# Side-Chain Requirements for a Nanobody Against CutA

A protein surface that mixes carboxylates, aromatic rings and exposed backbone poses a difficult chemical problem. A binder must cover the nonpolar parts closely while compensating the polar groups for the water they lose. The site considered here, on the periplasmic divalent cation tolerance protein CutA from Gammaproteobacteria, is such a surface.

Target sequence: MTMPDSPTTARTDCLLVITTVDDRTLADDLAQELVEQRLAACVHILGAGRSVYRWQEEVEDAEEHTLLIKTSAPSYDSLQDWLAQRHPYETPELIALPITQGLPDYLDWIRQCTR

Starting nanobody (VHH): QVQLQESGGGLVQAGGSLRLSCAASEHNSNIFKVGWFRQAPGKEREFVAAIDVGGTTTYYADSVKGRFTISRDNAKRTQYLQMSSLKPEDTAVYYCAARRKRRSPPVKPEWDYWGQGTQVTVSS

Here is the predicted structure of the unmutated complex.
Amino acid sequence: MTMPDSPTTARTDCLLVITTVDDRTLADDLAQELVEQRLAACVHILGAGRSVYRWQEEVEDAEEHTLLIKTSAPSYDSLQDWLAQRHPYETPELIALPITQGLPDYLDWIRQCTR
Amino acid sequence: QVQLQESGGGLVQAGGSLRLSCAASEHNSNIFKVGWFRQAPGKEREFVAAIDVGGTTTYYADSVKGRFTISRDNAKRTQYLQMSSLKPEDTAVYYCAARRKRRSPPVKPEWDYWGQGTQVTVSS
């Protein structure tokens, strides 16, 4: 019997997607709609934070709200398109990180919510 | 060049209703947010309401929440401000405004296009 690959090299079909917006009301509405549209299982909103970035040769900063979005790989393309249409930036932070391991019941819940 | 044209202003009695309209002269897919501001004589211009073009998120000043409703018809590039339960304090010139998407997080909010304004007068 062959042992499966180590958990540290495996990837689930679940994703953590990160995006930032500059308005709390928009963050709240995006979070609500993502769940209602079944594009995400849940969205965790981090309070206002400070972003530091380079813009046109200057280092600047801004207040932003971070959305931590749990979804499944089959939903990602739809999620990305949906968010890009509604995002206030032309080139938004919108990145996906693979979830390599997680509590099996929680991962199943993510899959069920994004069907 | 986007040009904004307001209409629907006028004189109305307290407690009454009025609907303002604002149409854009041409399509601009970079417009993200549209809204209304007002300026009473001797006062600074103040925010009234806004709506996102790409979604359904709406924003209201506390002074009008529950009385005013903003909406948008994307096909006509027109936003509307339905004003109800009007008070004499709502008397002002009302300006339509639009805001473009930014390439990066904005340092501060800016509104890029403005209409010429329409007078709303609420009599006692």

All structures and changes in binding described here are computed, and none has been measured. Each mutant is made from, and compared with, the best design so far, called the template. Numbering is sequential along each chain and follows no antibody scheme.

## 1. K to S at position 101

The starting design cannot be placed reliably on the target, so its CDR3 residue K101 has no assignable contacts. With serine, it is predicted to bind more weakly. The placement remains uncertain and offers no structural explanation.

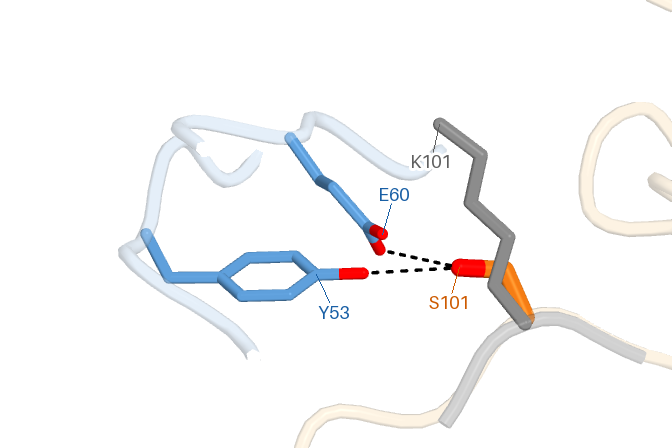
K to S at position 101 near target Y53 and E60, with the old binder laid onto the new pose (old side chain gray, new orange, target residues blue). Dashes in these pictures mark polar contacts in a single prediction; the text goes by what most predictions agree on, which may be fewer bonds.

## 2. R to F at position 103

An aromatic ring replaces the charged side chain of binder R103, another CDR3 residue whose partners are undefined. Predicted binding is weaker. Neither complex is modelled well enough to show why.

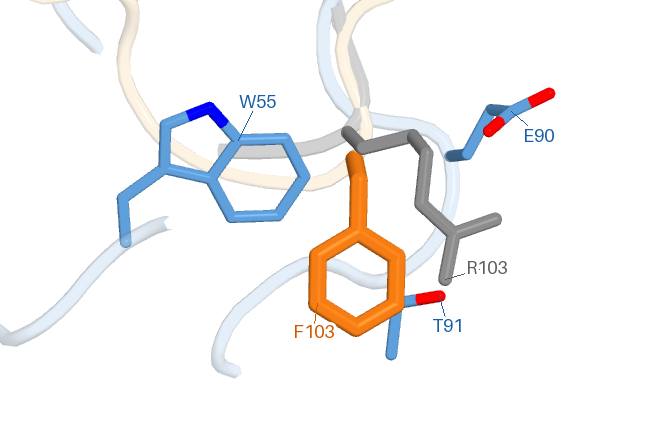
R to F at position 103, with target W55, E90 and T91.

## 3. P to H at position 105

Binder P105, also in CDR3 and without reliable contacts, becomes histidine. This mutant is predicted to bind much more tightly and becomes the template. The nanobody now adopts a credible orientation, with H105 resting against target Y53. Contact between the two rings may help locate the loop, and removing proline's backbone constraint may also contribute.

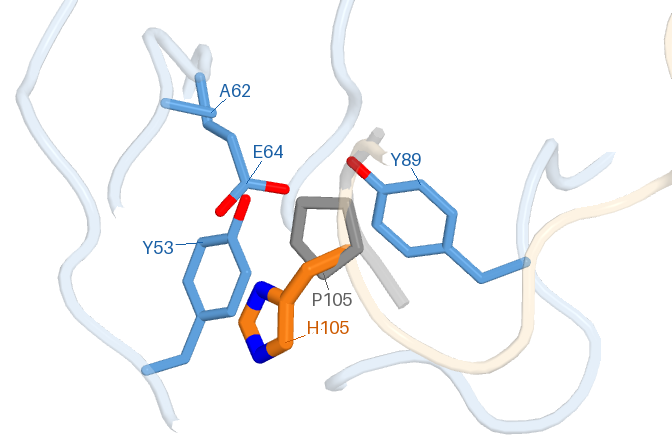
P to H at position 105, with target Y53, A62, E64 and Y89.

## 4. K to N at position 101

In the new template, K101 lies along target P88, Y89 and E90 and hydrogen-bonds to the backbone of target A84 and H87. The asparagine mutant is predicted to bind much more weakly, and its orientation is no longer defined. Asparagine is probably too short to follow lysine across this loop to the backbone carbonyls, a limitation it shares with the serine tried earlier.

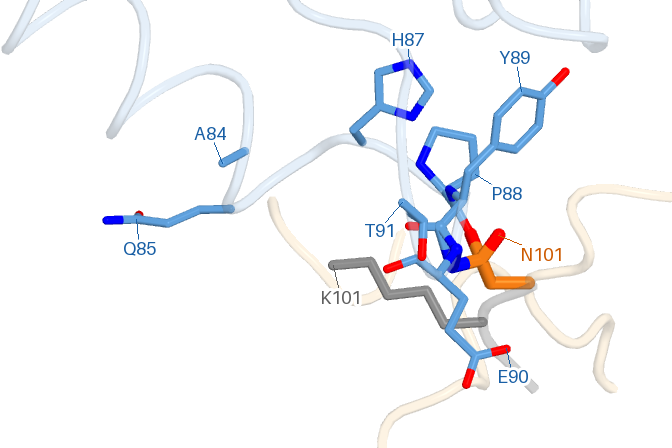
K to N at position 101, with target A84, Q85 and H87 through T91.

## 5. G to A at position 54

A methyl group is added to binder G54, a CDR2 residue that only grazes target Q85 and R86. Tighter binding is predicted, and A54 joins H105 in the template. The alanine merely brushes target Q85. Elsewhere, binder F32 gains contact with target L26, while binder K101 loses contact with target Y89. The benefit may be indirect, since alanine limits backbone flexibility.

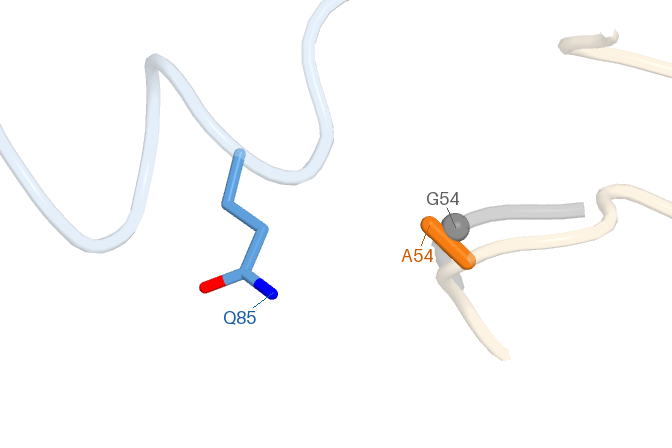
G to A at position 54, beside target Q85.

## 6. T to F at position 57

Binder T57, in CDR2, sits against T25, L26 and D29 of a target helix and hydrogen-bonds to that aspartate. With phenylalanine, the nanobody is predicted to bind far more weakly. The ring reaches target L26, D29, L30, E33 and W82 but cannot make the hydrogen bond. Binder T56 also trades its bond to target E33 for one to target R86, and binder Y59 leaves target D23. The added bulk appears to disrupt a close polar fit.

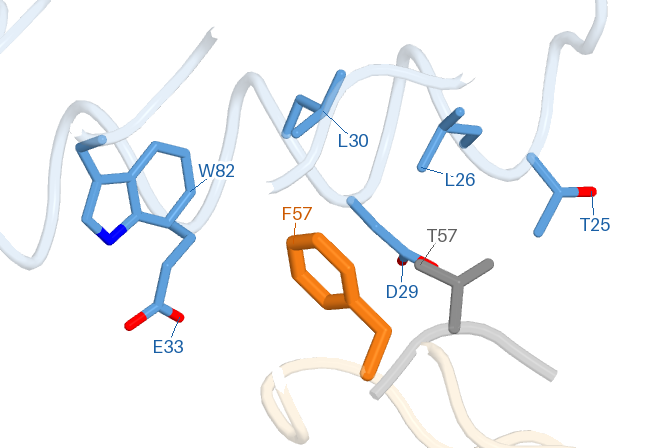
T to F at position 57, with target T25, L26, D29, L30, E33 and W82.

## 7. P to S at position 106

In CDR3, P106 nestles among target D22, A62, E64 and Y89, and its backbone hydrogen-bonds to target Y53. Substituting serine weakens predicted binding. S106 only skims target Y53, A62 and Y89, and the salt bridge from binder R99 to target D22 disappears. The proline ring probably both fills this hollow and shapes the loop.

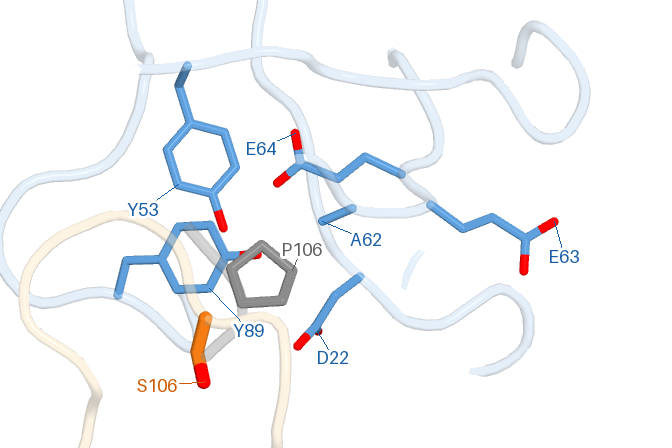
P to S at position 106, with target D22, Y53, A62, E64 and Y89.

## 8. S to L at position 104

Leucine replaces S104, a CDR3 residue that hydrogen-bonds to the backbone of target T91. The mutant is predicted to bind more weakly. L104 contacts target W55 and T91, but this nonpolar packing apparently does not repay the lost hydrogen bond.

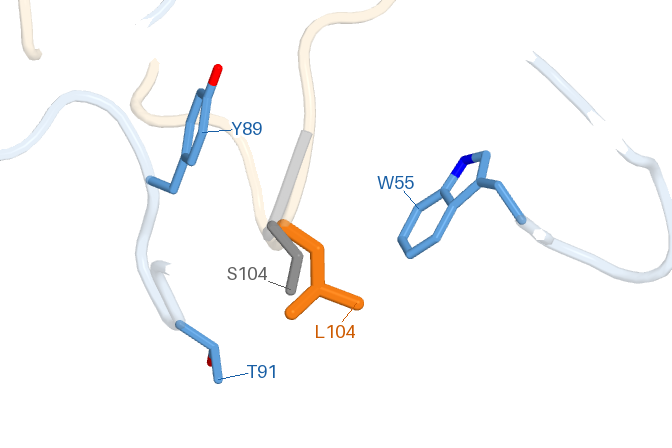
S to L at position 104, with target W55, Y89 and T91.

## 9. F to L at position 32

The ring of binder F32, in CDR1, meets target L26, H87 and P88. With leucine in its place, predicted binding is much weaker, and the complex has no dependable geometry. Hydrophobicity alone seems insufficient, which suggests that the ring's size and flat face matter.

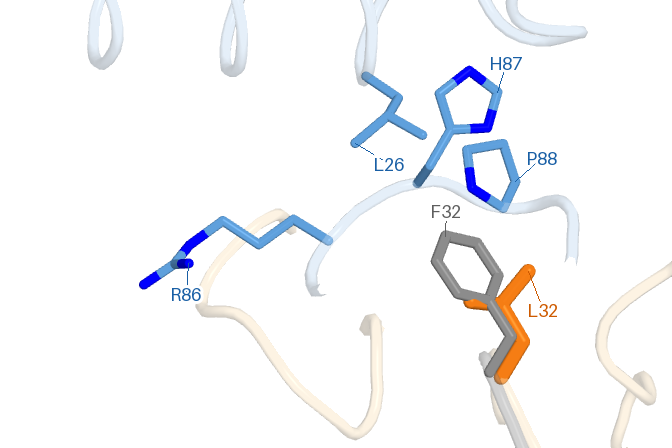
F to L at position 32, with target L26, R86, H87 and P88.

## 10. P to D at position 106

Aspartate replaces binder P106, which lies against target D22, A62, E64 and Y89. This mutant is predicted to bind much more weakly. D106 keeps only glancing contact with target Y53 and Y89. Beyond the loss of the ring, repulsion from the nearby target carboxylates may add to the cost.

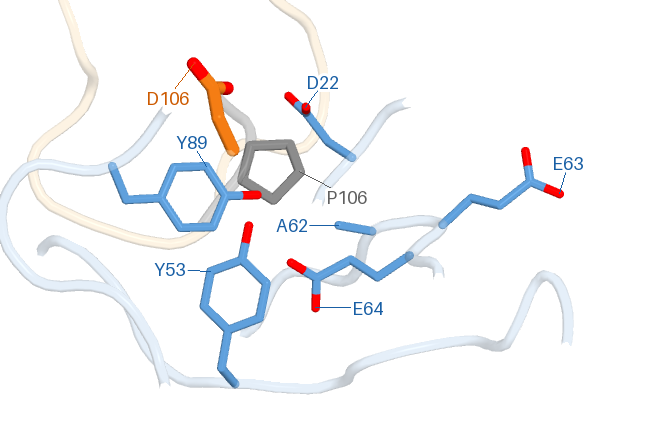
P to D at position 106, with target D22, Y53, A62, E64 and Y89.

## 11. S to P at position 104

Binder S104, hydrogen-bonded to the backbone of target T91, is changed to proline. Much weaker binding is predicted, and the nanobody can no longer be positioned with confidence. Like leucine, proline lacks the hydroxyl. It also removes a backbone NH and restricts the loop's conformation, which could explain the larger penalty.

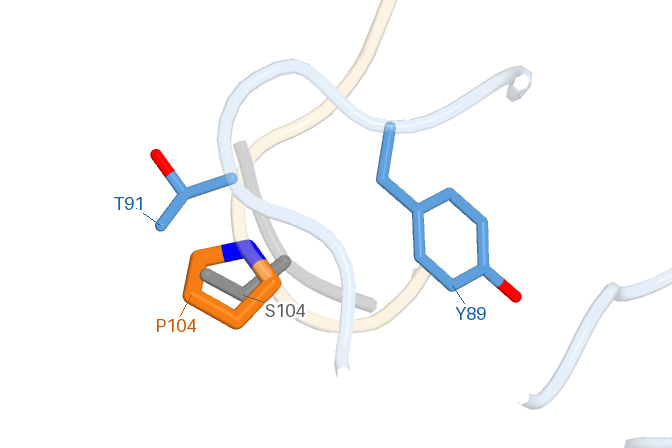
S to P at position 104, with target Y89 and T91.

## 12. S to G at position 104

Glycine removes the side chain through which binder S104 engages target T91. The resulting design is predicted to bind more weakly. G104 makes only faint contact with target Y89 and T91. Since larger, smaller and more rigid replacements all fall short, the serine hydroxyl is the likely common factor.

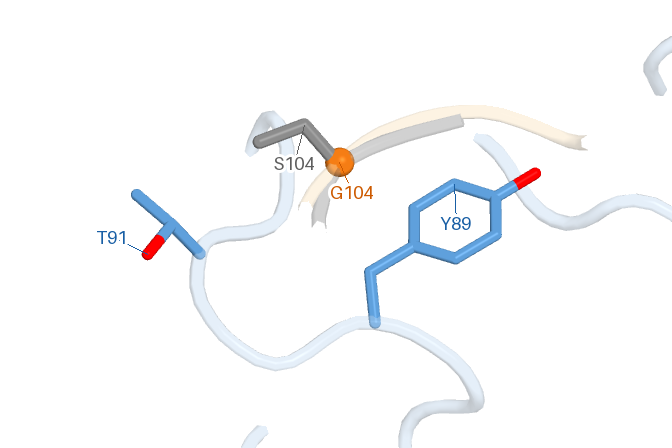
S to G at position 104, with target Y89 and T91.

## 13. F to W at position 32

A larger aromatic replaces binder F32 where it touches target L26, H87 and P88. The prediction is for weaker binding. W32 retains target H87 and P88 but exchanges L26 for R86, and binder K101 loses its hydrogen bond to target A84. Tryptophan costs less than leucine, consistent with a site that prefers an aromatic ring of phenylalanine's size.

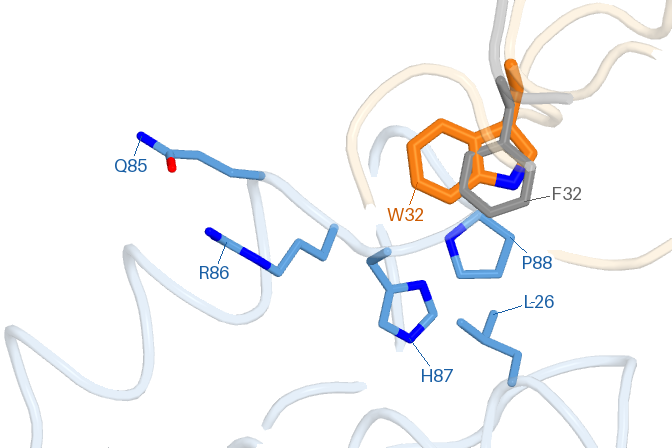
F to W at position 32, with target L26, Q85, R86, H87 and P88.

## 14. P to N at position 106

A neutral amide is placed where binder P106 contacts target D22, A62, E64 and Y89. The mutant is predicted to bind far more weakly. N106 sits only loosely against target D22, Y53, A62 and Y89. Charge therefore seems unlikely to be the whole explanation for the aspartate result, as all three replacements lose proline's packing and the hydrogen bond to target Y53.

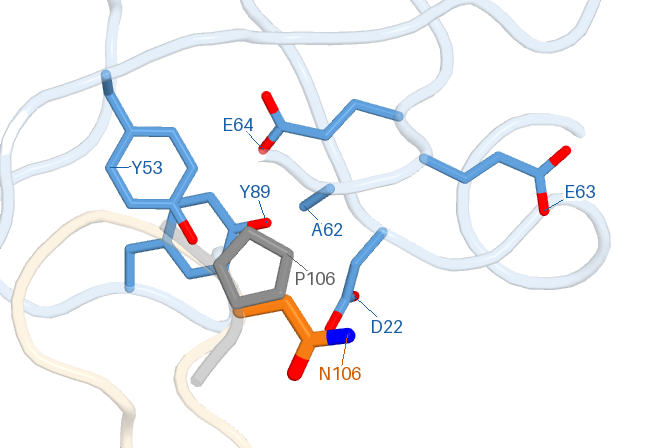
P to N at position 106, with target D22, Y53, A62, E64 and Y89.

## 15. Y to L at position 59

Binder Y59, in CDR2, covers target D23 and T25. Changing it to leucine greatly weakens predicted binding. L59 reaches only target T25, and binder F32 parts from target L26. The longer aromatic side chain is probably needed to span both of its partners.

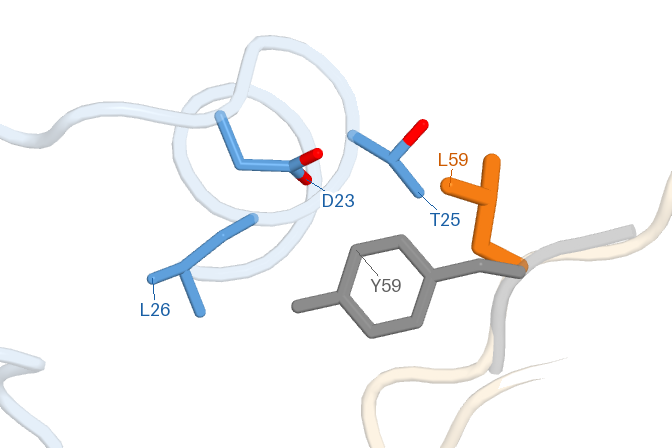
Y to L at position 59, with target D23, T25 and L26.

## 16. R to L at position 102

In CDR3, R102 forms backbone-to-backbone hydrogen bonds with target P88 and E90 and leans on target Y89. The leucine mutant is predicted to bind much more weakly. Yet L102 keeps all of these contacts, and binder R103 even gains a salt bridge to target E90, although binder F32 loses target L26. The contacts do not explain so large a change. Removing a positive charge near an acidic surface is one possible cause.

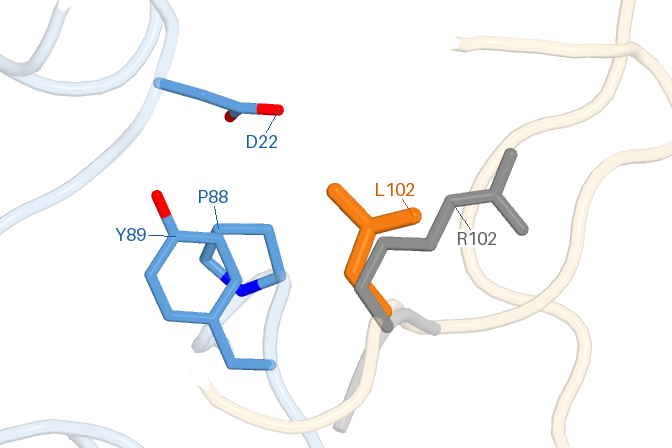
R to L at position 102, with target D22, P88 and Y89.

## 17. R to K at position 103

Lysine replaces binder R103, whose backbone pairs with that of target E90 and T91. Predicted binding is essentially unchanged, and the template keeps arginine. K103 makes the same hydrogen bonds. Either flexible, basic side chain appears to serve, whereas phenylalanine was disfavored in the starting design.

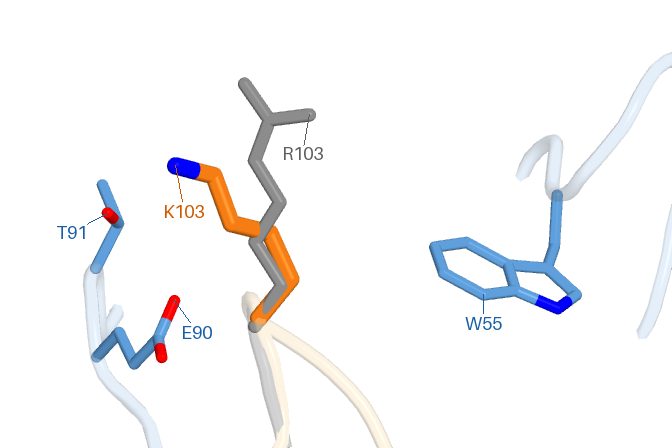
R to K at position 103, with target W55, E90 and T91.

## 18. H to F at position 105

Binder H105, which rests on target Y53, becomes phenylalanine. This design is predicted to bind more weakly. F105 still meets target Y53, though binder F32 loses target L26. The local contacts leave the difference unexplained, but a polar imidazole may better suit the neighborhood of target E64.

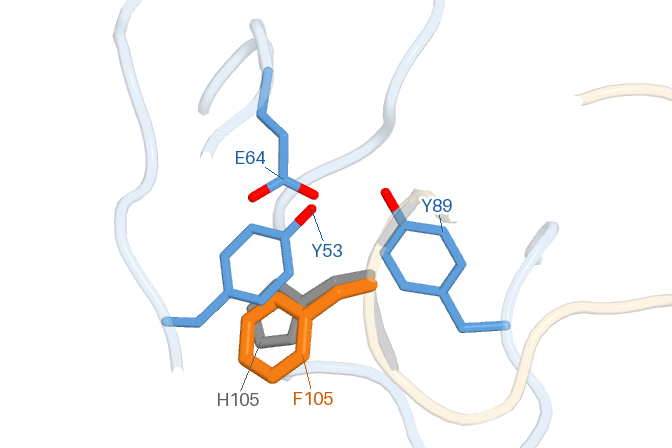
H to F at position 105, with target Y53, E64 and Y89.

## 19. V to R at position 107

Arginine replaces V107, a CDR3 residue with no persistent target contact. The mutant is predicted to bind more tightly and becomes the template. R107 lies against target W55 and forms a salt bridge with target E60, so its length and charge probably recruit a patch that valine could not reach. Binder K101 also regains target Y89, and binder H105 hydrogen-bonds to target E64, although both contacts also appeared in disfavored mutants.

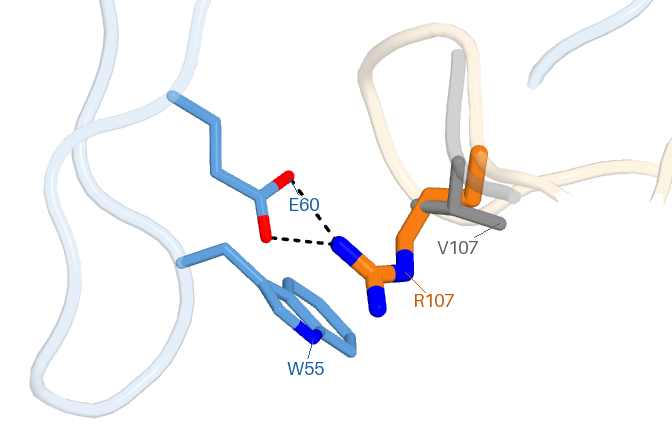
V to R at position 107, with target W55 and E60.

## What the predictions favor at this site

The best design carries three mutations: P to H at position 105, G to A at position 54 and V to R at position 107. It is predicted to bind much more tightly than the starting nanobody, with moderate confidence in the modelled interface.

Final sequence: QVQLQESGGGLVQAGGSLRLSCAASEHNSNIFKVGWFRQAPGKEREFVAAIDVAGTTTYYADSVKGRFTISRDNAKRTQYLQMSSLKPEDTAVYYCAARRKRRSHPRKPEWDYWGQGTQVTVSS

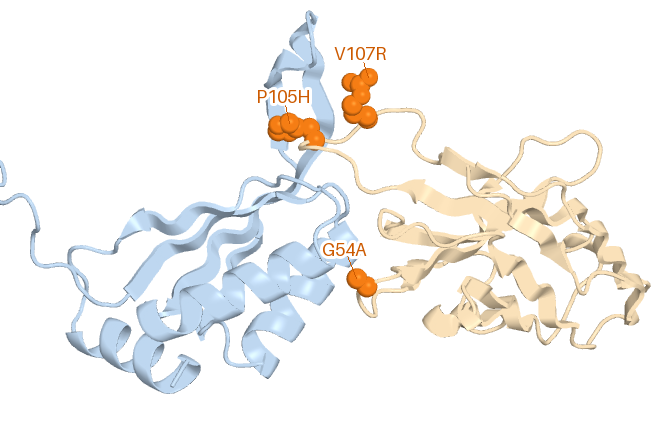
The final complex, with the target pale blue, the binder pale orange and the side chains that differ from the start as orange spheres.

CDR3 carries most of the interface. The backbones of binder R102 and R103 pair with the target loop from P88 to T91, while the long side chain of binder K101 lies along it. The predictions favor basic residues at all three positions, as well as arginine at 107 beside target W55 and E60. Binder R99 adds a salt bridge to target D22, though it was never varied. Within the loop, the preferred residues are serine at 104 for its hydroxyl, histidine at 105 for its polar ring and proline at 106 for its compact fit.

On the target's helical side, the predictions favor binder aromatics of the appropriate size, F32 and Y59, together with a small hydrogen-bonding T57 and alanine over glycine at 54. They disfavor replacing these aromatics or R102 with leucine, shortening K101, placing proline at 104 or 105, and putting small polar residues at 106. They also disfavor trading the hydroxyls at 57 and 104 for hydrophobic bulk, even when the larger side chain touches more of the target.